The target is acyl-coenzyme A thioesterase THEM4 from Paenibacillaceae; the sequence used may be one domain of it.

Target sequence: MDGLESMLAKGKDTFWGFLGCEFISGDGTEVKIALDAKEHHLNSMGIVHGGVLTSLMDQTMGMVATAAKNIDNVVTTNLNVHFLAPMKEGRLIVTAIVLHEAGRSLTLEARIHDSEGILGCISTGTFRVVSR

Starting antibody Fv, heavy chain (VH) then light chain (VL), with residues numbered sequentially along each chain: VH: DVQLQESGPSLVKPSQTLSLTCSVTGDSNPNSIYSWIRKFPGNRLEYMGYVLEEGINNYNPSLKSRISITRDTSKNQYYLDLNSVTTEDTATYYCANLELTYWGQGTLVTVSA VL: DIVLTQSPATLSVTPGNSVSLSCRASQSVENYLHWYQQKSHESPRLLIKFATTLESGIPSRFSGSGSGTDFTLSINSVETEDFGMYFCQQSYRSLYTFGGGTKLEIK

Structure prediction before any mutation:
């Protein structure tokens, strides 16, 4: 938890703050965040940009990886994103979980639902502890 | 219309592998995720897990040493293998989507000598 | 694991009367609590999602309430087709768990 608390304390001046993310809950197995998606998060079709959805899942995976290793030197090594349904302006709930942890590596999943419970996307990712 | 159908043997002997297939029709998204659930005699439901991608899965920890869930996206089929079964694995087995809004009809598997 | 405890185990009711079924979680699941109906030899059917949201196609006599650890499914004016098993399920954690069920039967 110290790693996650440290990350959150720094977060408003980083990409976290730029996106407008909100922390809901978390520990070393699961993290949940939210974003109130606004007009500037949308693509030209008026749905939430896939890059925004990808960024939210990467961010949340990084947070649970940080909590699981209790260290803030984790980096993304791979993401695979599946877009299941268009997601609209409004509140998005992002959940990331640790699927497997071995040594310096983690395998993670993340999901995004809207406030109606529609699953908009799911992803897998690998993260690795790196030397400072 | 998403439709799911479980298939496989209805009788399996102890120590063998229970193998079931879930066939999915009416879902045009090849990235949809499907899971396995079982209901024991006495109405206890247990979530078993799912596969995300080849080699990437999320299993109920109580089953982790015995369970394998795989998929064939070209056939839109999902496979459950449960190894080293005992009579305690007698249950009705269901497949369902990740949100548990679409369920198959279920298939009863009896584990008996 | 998040344990869901349903009560009562069996509820006998005369059609036309109203009933409430309880589900209690061992820790907060916020609103990630869902209700299913299962009739004999059928698969589970989603009734209520996210504690209070009625699933499309489900009669309005069903309603859900609660948050956190204490949840209620209410059936106003029970009809004969409503008899069967009712389960709660949480999706707050990735390991979904189910309650032990409540059997709704004719009095």
């Amino acid at each position: 938890m110290d790693g996650l608390e440290s990350m959150l304390a720094k977060g408003k001046d980083t990409f976290w703050g730029f996106l407008g993310c909100e922390f809901i809950s978390g520990d070393g197995t699961e993290v949940k965040i939210a974003l109130d998606a606004k007009e500037h998060h949308l693509n030209s079709m008026g749905i939430v940009h896939g890059g925004v959805l990808t960024s939210l899942m990467d961010q949340t995976m990084g947070m649970v990886a940080t909590a699981a290793k209790n260290i803030d030197n984790v980096v993304t090594t791979n993401l695979n994103v599946h877009f299941l349904a268009p997601m609209k302006e409004g509140r998005l709930i992002v959940t990331a979980i640790v699927l497997h942890e071995a040594g310096r590596s983690l395998t993670l999943e993340a999901r995004i639902h809207d406030s109606e419970g529609i699953l908009g996307c799911i992803s897998t990712g690998t993260f690795r502890v790196v030397s400072r | 219309d998403v439709q799911l159908q479980e298939s496989g043997p209805s009788l399996v002997k102890p120590s063998q592998t229970l193998s079931l297939t879930c066939s999915v029709t009416g879902d045009s998204n090849p990235n949809s995720i499907y899971s396995w659930i079982r209901k024991f005699p006495g109405n206890r439901l247990e979530y078993m897990g799912y596969v995300l991608e080849e080699g990437i899965n999320n299993y109920n920890p109580s089953l982790k040493s015995r369970i394998s869930i795989t998929r064939d996206t070209s056939k839109n089929q999902y496979y459950l293998d449960l190894n080293s079964v005992t009579t305690e694995d007698t249950a009705t087995y269901y497949c369902a989507n990740l949100e548990l809004t679409y369920w198959g009809q279920g298939t009863l598997v009896t584990v008996s000598a | 694991d998040i344990v869901l405890t349903q009560s009562p185990a069996t509820l006998s009711v005369t059609p036309g009367n109203s009933v409430s079924l309880s589900c209690r979680a061992s820790q907060s699941v916020e609103n990630y609590l869902h209700w299913y109906q299962q009739k004999s030899h059928e698969s589970p059917r989603l009734l209520i999602k996210f504690a209070t949201t009625l699933e499309s196609g489900i009669p309005s006599r069903f309603s859900g309430s609660g948050s956190g650890t204490d949840f209620t499914l209410s059936i106003n004016s029970v009809e004969t087709e409503d008899f069967g098993m009712y389960f709660c399920q949480q999706s707050y954690r990735s390991l979904y768990t189910f309650g032990g069920g409540t059997k709704l039967e004719i009095k």

The structures and the binding outcomes described here are all computed: each change is judged on a modelled complex and on how favorable its interface looks, and nothing has been measured.

The first variant combines two substitutions, heavy-chain p.Leu52Met and light-chain p.Ser94Glu. Heavy Leu52 sits in the second heavy-chain loop (CDR-H2) and packs against target Leu99, Glu109 and Ile122. Light Ser94, in the third light-chain loop (CDR-L3), packs on target Ile97 and hydrogen-bonds through its backbone to target Glu30. Together the two changes are expected to reduce affinity by a large margin, and the starting antibody remains the working design. The model cannot settle on a reliable placement, so no new contacts can be read. One possible reason is that light Glu94 brings a negative charge towards target Glu30, but the pair does not show which substitution does the harm.

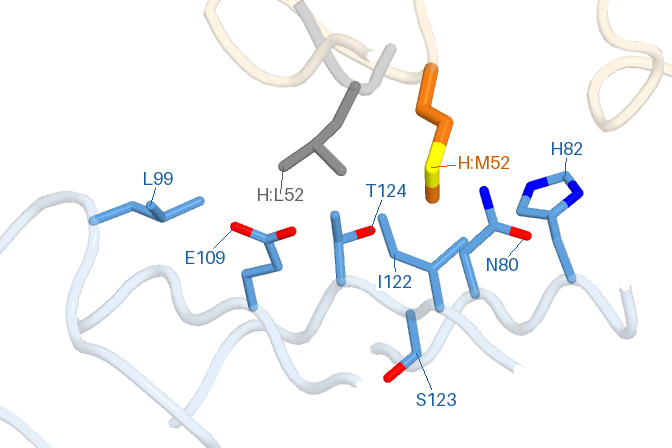
Close-up of heavy p.Leu52Met, with the old side chain in gray, the new one in orange and target residues, including Leu99, Glu109 and Ile122, in blue. In every panel, a dashed line is a polar contact in that particular model; a bond that most other predictions lack is treated as absent in the text.

Next comes a single substitution in CDR-H2, heavy p.Tyr50Trp. Tyr50 hydrogen-bonds to target Glu109 and Arg111 and also packs on Glu109, so it serves a charged patch with both its hydroxyl and its ring. The change is predicted to impair binding severely, and Tyr50 stays. The modelled complex loses its definition, leaving no trustworthy contacts for the tryptophan. Tryptophan keeps an aromatic surface but is bulkier and has no hydroxyl, which probably suits this polar spot less well.

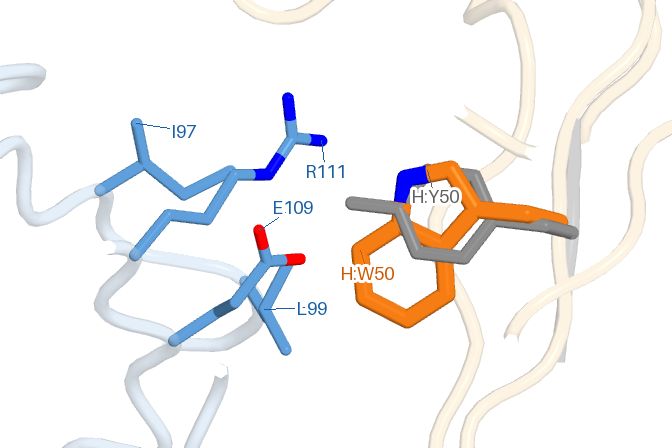
Close-up of heavy p.Tyr50Trp, the variant laid onto the earlier design's pose, with target Leu99, Glu109 and Arg111 among the residues drawn.

The following variant changes two light-chain residues, p.Tyr32Phe in the first loop (CDR-L1) and p.Tyr92Ile in CDR-L3. Tyr32 packs on target Lys32, while Tyr92 makes only marginal contact with target Ser25, Glu30 and Lys32. The pair is computed to be favorable, a plain gain, and both substitutions are carried into the working design. Phe32 now packs on target Ile24 and Ile93 as well as Lys32, and Ile92 rests against Ser25. Elsewhere, heavy Glu99 gains a hydrogen bond to target His113 and light Lys49 a salt bridge with target Glu116, although heavy Leu52 loses its contact with Ile122 and heavy Asn29 its hydrogen bond to the backbone of Leu84. The likely benefit is more nonpolar surface facing the two target isoleucines, though the individual shares of the two substitutions are unknown.

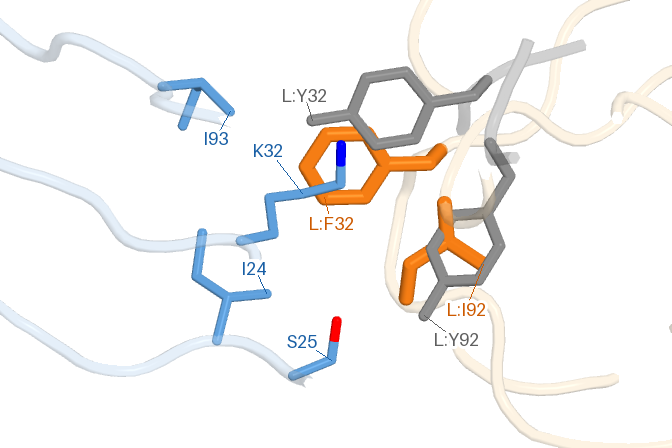
Close-up of light p.Tyr32Phe and p.Tyr92Ile, with target Ile24, Ser25, Lys32 and Ile93 drawn.

Two CDR-H2 positions change together in the next variant, heavy p.Leu52Pro and heavy p.Asn58Ser. In the working design Leu52 packs on target Glu109, and Asn58 packs on target Leu99. The modelled interaction gets weaker, clearly though not drastically, and neither substitution is kept. Pro52 actually touches both Leu99 and Glu109, while Ser58 only grazes Ile97 and Leu99. Small packing contacts also appear around heavy Ile56, light Phe50 and light Ile92. The contact pattern therefore does not explain the loss. Proline restricts the backbone, which might disturb the loop, but this is only a guess.

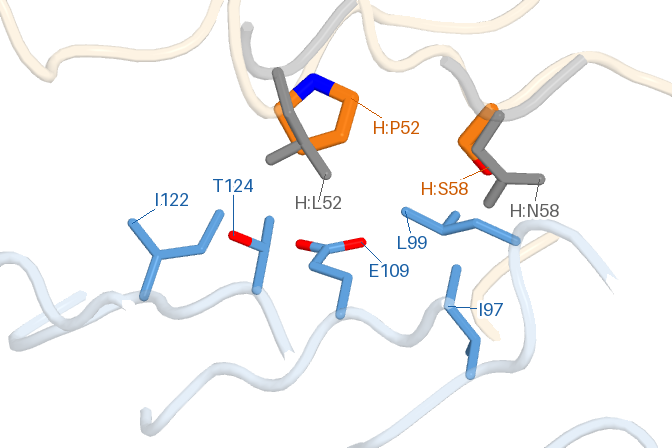
Close-up of heavy p.Leu52Pro and p.Asn58Ser, with target Ile97, Leu99, Glu109, Ile122 and Thr124 drawn.

Heavy position 52 is then changed alone, with p.Leu52Gln. The leucine being replaced still packs on target Glu109, near Leu99 and Ile122. In this setting the substitution is expected to reduce affinity greatly, so Leu52 is retained. The model offers no dependable position for the glutamine, and its contacts remain unknown. Swapping a nonpolar side chain for a polar one beside Leu99 and Ile122 may be costly here.

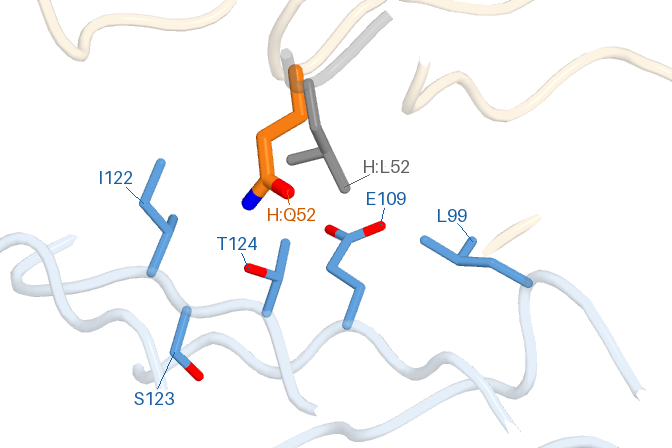
Close-up of heavy p.Leu52Gln, with target Leu99, Glu109, Ile122, Ser123 and Thr124 drawn.

The light chain is tested at one position with p.Ser94Glu. In the working design Ser94 hydrogen-bonds to target Glu30 through both its backbone and its side chain, and it packs on target Ile97. The substitution is computed to be strongly unfavorable, and the serine stays. Once more the complex has no well-defined arrangement. With this change isolated, the likeliest explanation is charge: a glutamate here would face the target's own Glu30, replacing a small hydroxyl that can hydrogen-bond to it.

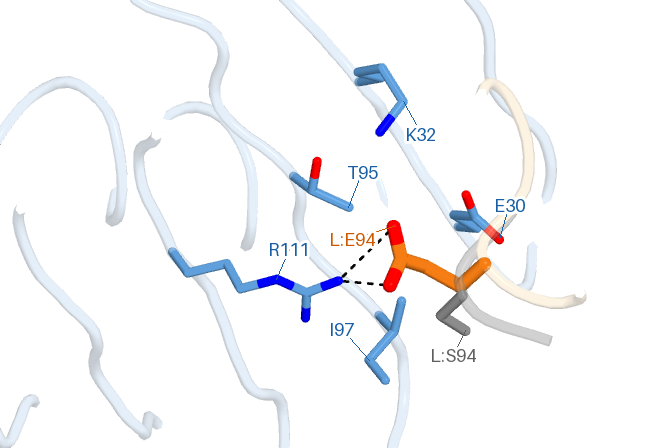
Close-up of light p.Ser94Glu, with target Glu30, Lys32, Thr95, Ile97 and Arg111 drawn.

In CDR-H2, heavy p.Asn58Arg replaces an asparagine whose one clear contact is packing on target Leu99. The predicted binding is essentially unchanged, and the working design keeps Asn58. Arg58 does form a salt bridge with target Glu30 and packs on Ile97. Heavy Asn31 also picks up a contact with target Ile122, but heavy Ile33 gives one up, and light Glu30 comes close to target Glu22, which carries the same charge. A plausible reading is that the new attraction is offset by these losses nearby.

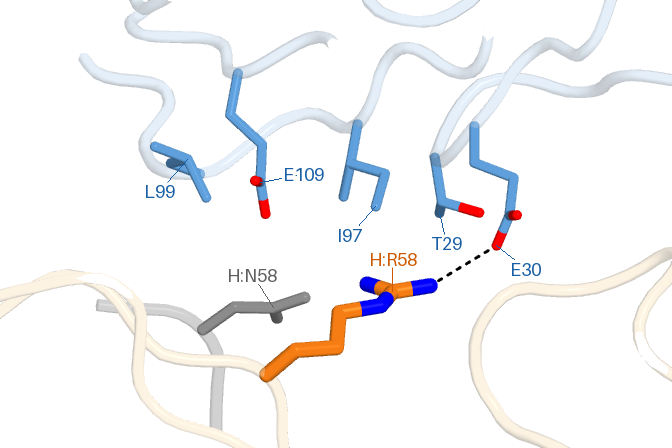
Close-up of heavy p.Asn58Arg, with target Thr29, Glu30, Ile97, Leu99 and Glu109 drawn.

Another CDR-H2 variant pairs heavy p.Tyr50Thr with heavy p.Glu53Lys. Tyr50 still supplies hydrogen bonds to target Glu109 and Arg111 and packs on Glu109, whereas Glu53 has only light contact with target Asn80, His82 and Thr124. Binding is predicted to be badly impaired, and both original residues remain. The model finds no convincing pose, so neither new side chain can be assigned a role. Threonine has a hydroxyl but is much shorter than tyrosine and lacks its ring, so losing Tyr50 could well matter; the effect of Lys53 cannot be separated from it.

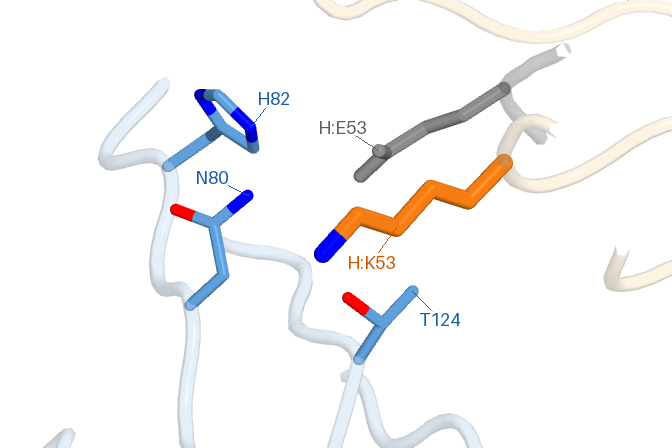
Close-up of heavy p.Glu53Lys, the variant laid onto the earlier design's pose, with target Asn80, His82 and Thr124 drawn.

The next variant joins heavy p.Leu98Phe, in the third heavy-chain loop (CDR-H3), to light p.Arg93Gly in CDR-L3. Leu98 packs on target Arg111. Arg93 forms salt bridges with target Asp27 and Glu30, hydrogen-bonds to target Thr29 and packs on Glu30. The modelled interaction becomes far weaker, and the working design is unchanged. No reliable arrangement emerges for either new residue. Glycine has no side chain with which to answer the two target acids, a probable contributor, although Phe98 may share the blame.

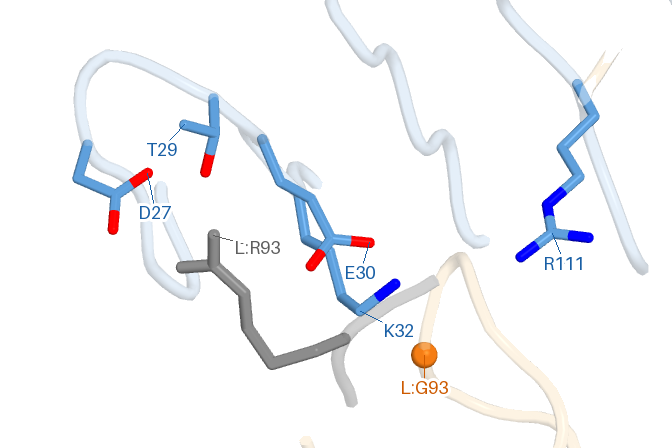
Close-up of light p.Arg93Gly, with target Asp27, Thr29, Glu30, Lys32 and Arg111 drawn.

Two nonpolar heavy-chain residues are exchanged for other nonpolar ones: p.Ile33Met in the first loop (CDR-H1) and p.Leu98Ile in CDR-H3. Ile33 packs on target Ile122, and Leu98 on target Arg111. The combination is expected to reduce affinity, a plain loss, and is not carried forward. Met33 shifts its contact to Arg111 and leaves Ile122, while Ile98 stays against Arg111. The lost packing between two isoleucines may explain part of the result, but the substitutions are not tested separately.

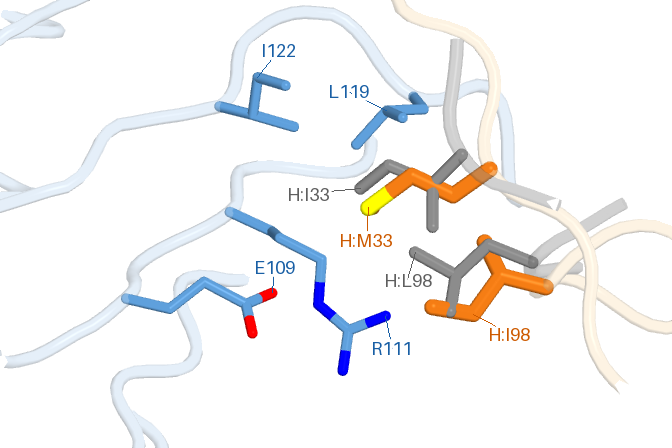
Close-up of heavy p.Ile33Met and p.Leu98Ile, with target Glu109, Arg111, Leu119 and Ile122 drawn.

CDR-H1 is changed again with heavy p.Asn31Tyr. Asn31 hydrogen-bonds to target His82 and packs on His82 and Leu84. The substitution is predicted to improve binding, and Tyr31 joins the working design. It keeps the hydrogen bond to His82 and the packing on His82 and Leu84, and it adds contact with target Ile122. Heavy Ile33 loses its own contact with Ile122, while heavy Ile56 gains one with Leu99. The larger aromatic side chain probably helps by covering more nonpolar surface without giving up the polar contact.

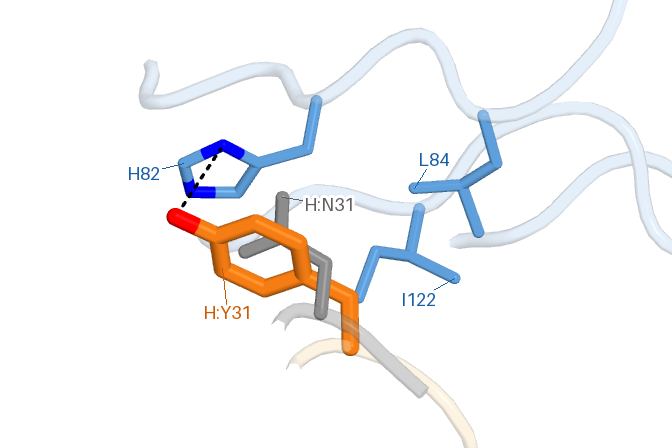
Close-up of heavy p.Asn31Tyr, with target His82, Leu84 and Ile122 drawn.

Two light-chain substitutions follow, p.Phe32Ser in CDR-L1 and p.Leu95Val in CDR-L3. Phe32 packs on target Ile24, Lys32 and Ile93, whereas Leu95 only brushes target Glu30. This variant is computed to be highly unfavorable, and both residues stay as they are. The pose is too uncertain to show what Ser32 or Val95 would touch. Serine is small and polar and cannot fill the phenylalanine's place between the isoleucines, a likely source of trouble, though the pair leaves room for doubt.

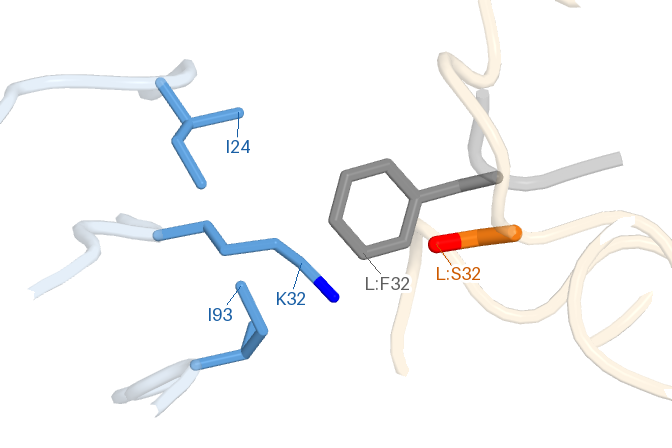
Close-up of light p.Phe32Ser, with target Ile24, Lys32 and Ile93 drawn.

The next variant takes heavy p.Asn58Tyr in CDR-H2 together with light p.Glu30Asp in CDR-L1. In the current working design Asn58 has only faint contact with target Ile97 and Glu109, and light Glu30 packs on target Ile24. The modelled interaction gets stronger, a plain gain, and both substitutions are retained. Yet Tyr58 holds no steady contact with the target, and light Asp30 merely grazes Ile24. The one new interaction is a hydrogen bond from light Ser94 to target Arg111. The direct contacts do not say why the pair helps, or which member matters.

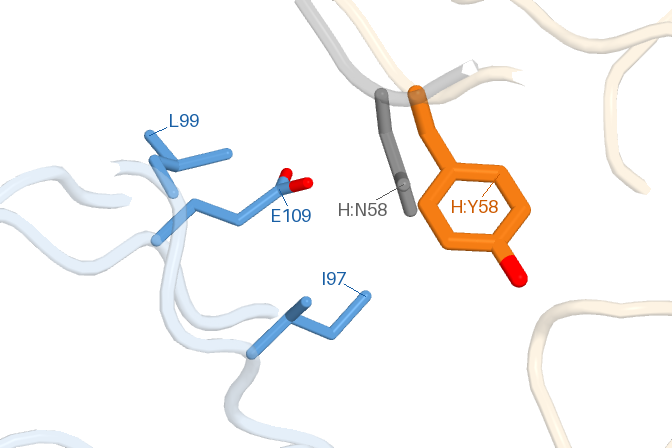
Close-up of heavy p.Asn58Tyr, with target Ile97, Leu99 and Glu109 drawn.

Neighboring CDR-L3 residues change in a variant with light p.Arg93Ile and light p.Ser94His. Arg93 carries the salt bridges to target Asp27 and Glu30, the hydrogen bond to Thr29 and packing on Glu30. Ser94 hydrogen-bonds to target Glu30 through its backbone and side chain, and also to Arg111. Binding is predicted to suffer a large loss, so neither substitution is accepted. His94 preserves those hydrogen bonds and packs on Glu30, Thr95, Ile97 and Arg111, but Ile93 keeps only packing on Glu30. Heavy Tyr50 also loses its packing on Glu109 and its hydrogen bond to Arg111. The missing positive charge at position 93 is the most likely cause, since His94 is rich in contacts.

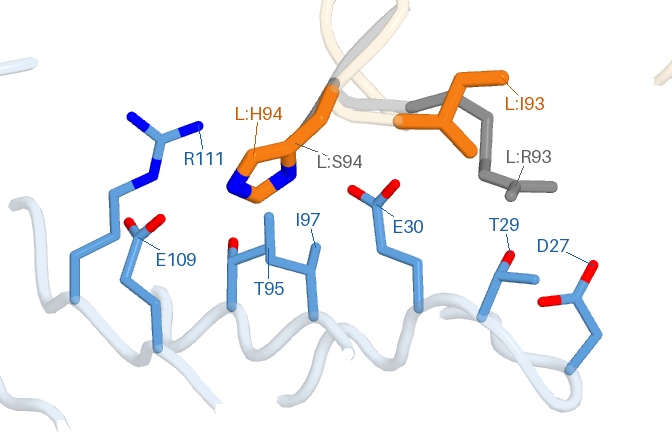
Close-up of light p.Ser94His and p.Arg93Ile, with target Asp27, Thr29, Glu30, Thr95, Ile97, Glu109 and Arg111 drawn.

The following variant brings together heavy p.Leu52Gln and light p.Ser94Thr. Leu52 packs on target Glu109, and Ser94 has the hydrogen bonds to Glu30 and Arg111 just described. The pair is expected to enhance affinity, and the working design takes on both. Gln52 packs on target Ile122. Thr94 maintains its backbone and side-chain hydrogen bonds to Glu30 but drops the one to Arg111, while heavy Tyr50 now packs on Arg111. Light Asp30 also comes near the like-charged target Glu22. Threonine retains serine's hydroxyl, which fits the preserved contact with Glu30. Why Gln52 is tolerated here, after its earlier failure alone, is not clear; the surrounding residues have changed since then.

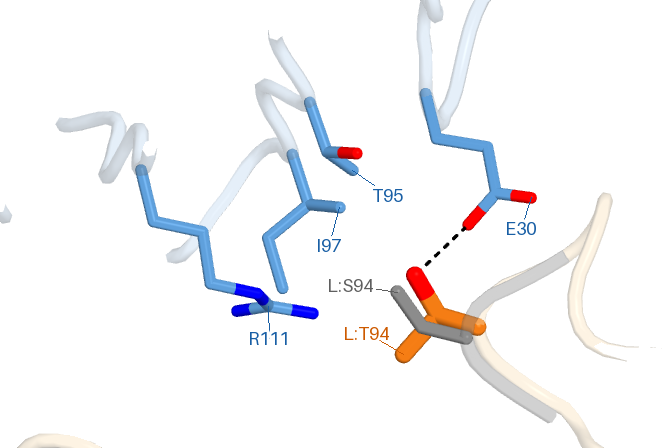
Close-up of light p.Ser94Thr, with target Glu30, Thr95, Ile97 and Arg111 drawn.

Light position 32 is then probed by itself with p.Phe32Tyr, which restores the residue of the starting antibody. Phe32 is packed against target Ile24, Lys32 and Ile93. The change is predicted to impair binding severely, and the phenylalanine remains. The model no longer gives a dependable pose. The two side chains differ only by a hydroxyl, so placing that polar group near two isoleucines is the probable penalty.

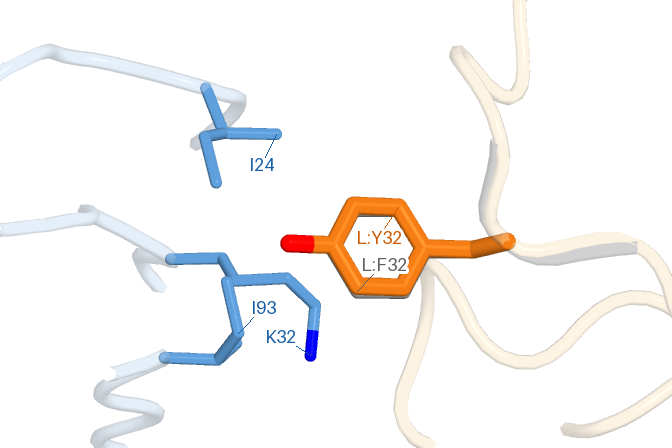
Close-up of light p.Phe32Tyr, the variant laid onto the earlier design's pose, with target Ile24, Lys32 and Ile93 drawn.

The last variant alters CDR-L3 with light p.Ser91Met and light p.Ile92Leu. Ser91 only skims target Lys32, while Ile92 packs on target Ile24, Ser25 and Lys32. Together they are computed to be strongly unfavorable, and the working design stands. Met91 finds no lasting contact, and Leu92 retreats to a faint touch on target Glu30. Heavy Tyr31 also loses its packing on Ile122. The bulkier Met91 may push the loop out of place, but the separate effects are unresolved.

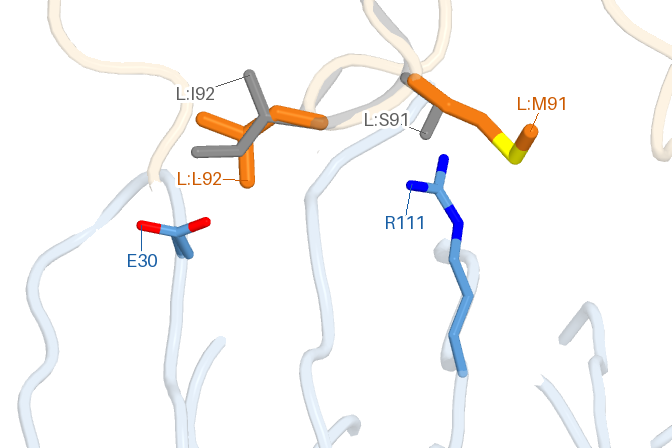
Close-up of light p.Ile92Leu and p.Ser91Met, the old binder laid onto the new pose, with target Glu30 and Arg111 drawn.

The best design overall is therefore the one carrying heavy p.Asn31Tyr, p.Leu52Gln and p.Asn58Tyr with light p.Glu30Asp, p.Tyr32Phe, p.Tyr92Ile and p.Ser94Thr. It is predicted to bind far better than the starting antibody, and its modelled interface is well defined.

Final design, heavy chain then light chain: VH: DVQLQESGPSLVKPSQTLSLTCSVTGDSNPYSIYSWIRKFPGNRLEYMGYVQEEGINYYNPSLKSRISITRDTSKNQYYLDLNSVTTEDTATYYCANLELTYWGQGTLVTVSA VL: DIVLTQSPATLSVTPGNSVSLSCRASQSVDNFLHWYQQKSHESPRLLIKFATTLESGIPSRFSGSGSGTDFTLSINSVETEDFGMYFCQQSIRTLYTFGGGTKLEIK

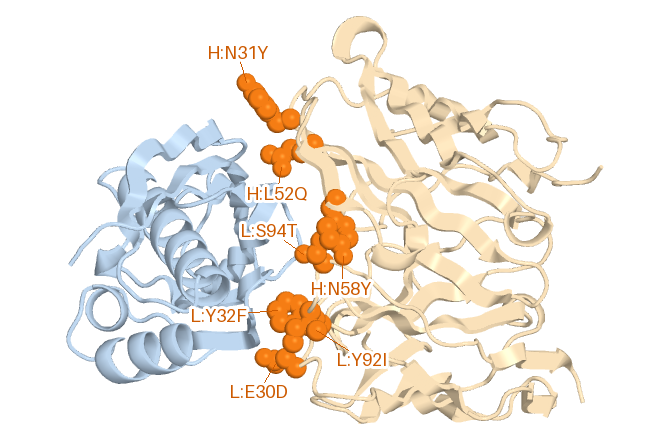
The whole final complex, with the target in pale blue, the binder in pale orange and the side chains that differ from the start as orange spheres.

Taken together, the predictions favor a binder that matches nonpolar and charged patches of this target separately. At light 32, they favor phenylalanine against target Ile24 and Ile93; tyrosine alone is costly there, and serine fares badly in a pair. Beside it, isoleucine at light 92 suits the same patch, although its gain and the loss with leucine both come from paired changes. At heavy 31, tyrosine is well supported: it reaches His82, Leu84 and Ile122 together.

The charged patches call for different side chains. Light 93 appears to need a positive charge for target Asp27 and Glu30, since both variants without arginine do much worse, though each includes a second change. Light 94 favors a small hydroxyl-bearing residue that can hydrogen-bond to Glu30, and a glutamate there is best avoided. Heavy 50 favors tyrosine, with its hydroxyl and ring near Glu109 and Arg111; tryptophan fails alone, and threonine fails alongside another change.

Other positions call for caution. Glutamine at heavy 52 is harmful in one background and part of a gain in another, so it should be judged in context. At heavy 58, an added salt bridge brings no net benefit, while tyrosine belongs to a favorable pair without touching the target steadily. The broader lesson is to protect the charge pairing and the nonpolar packing first, and not to assume that an extra contact means stronger predicted binding.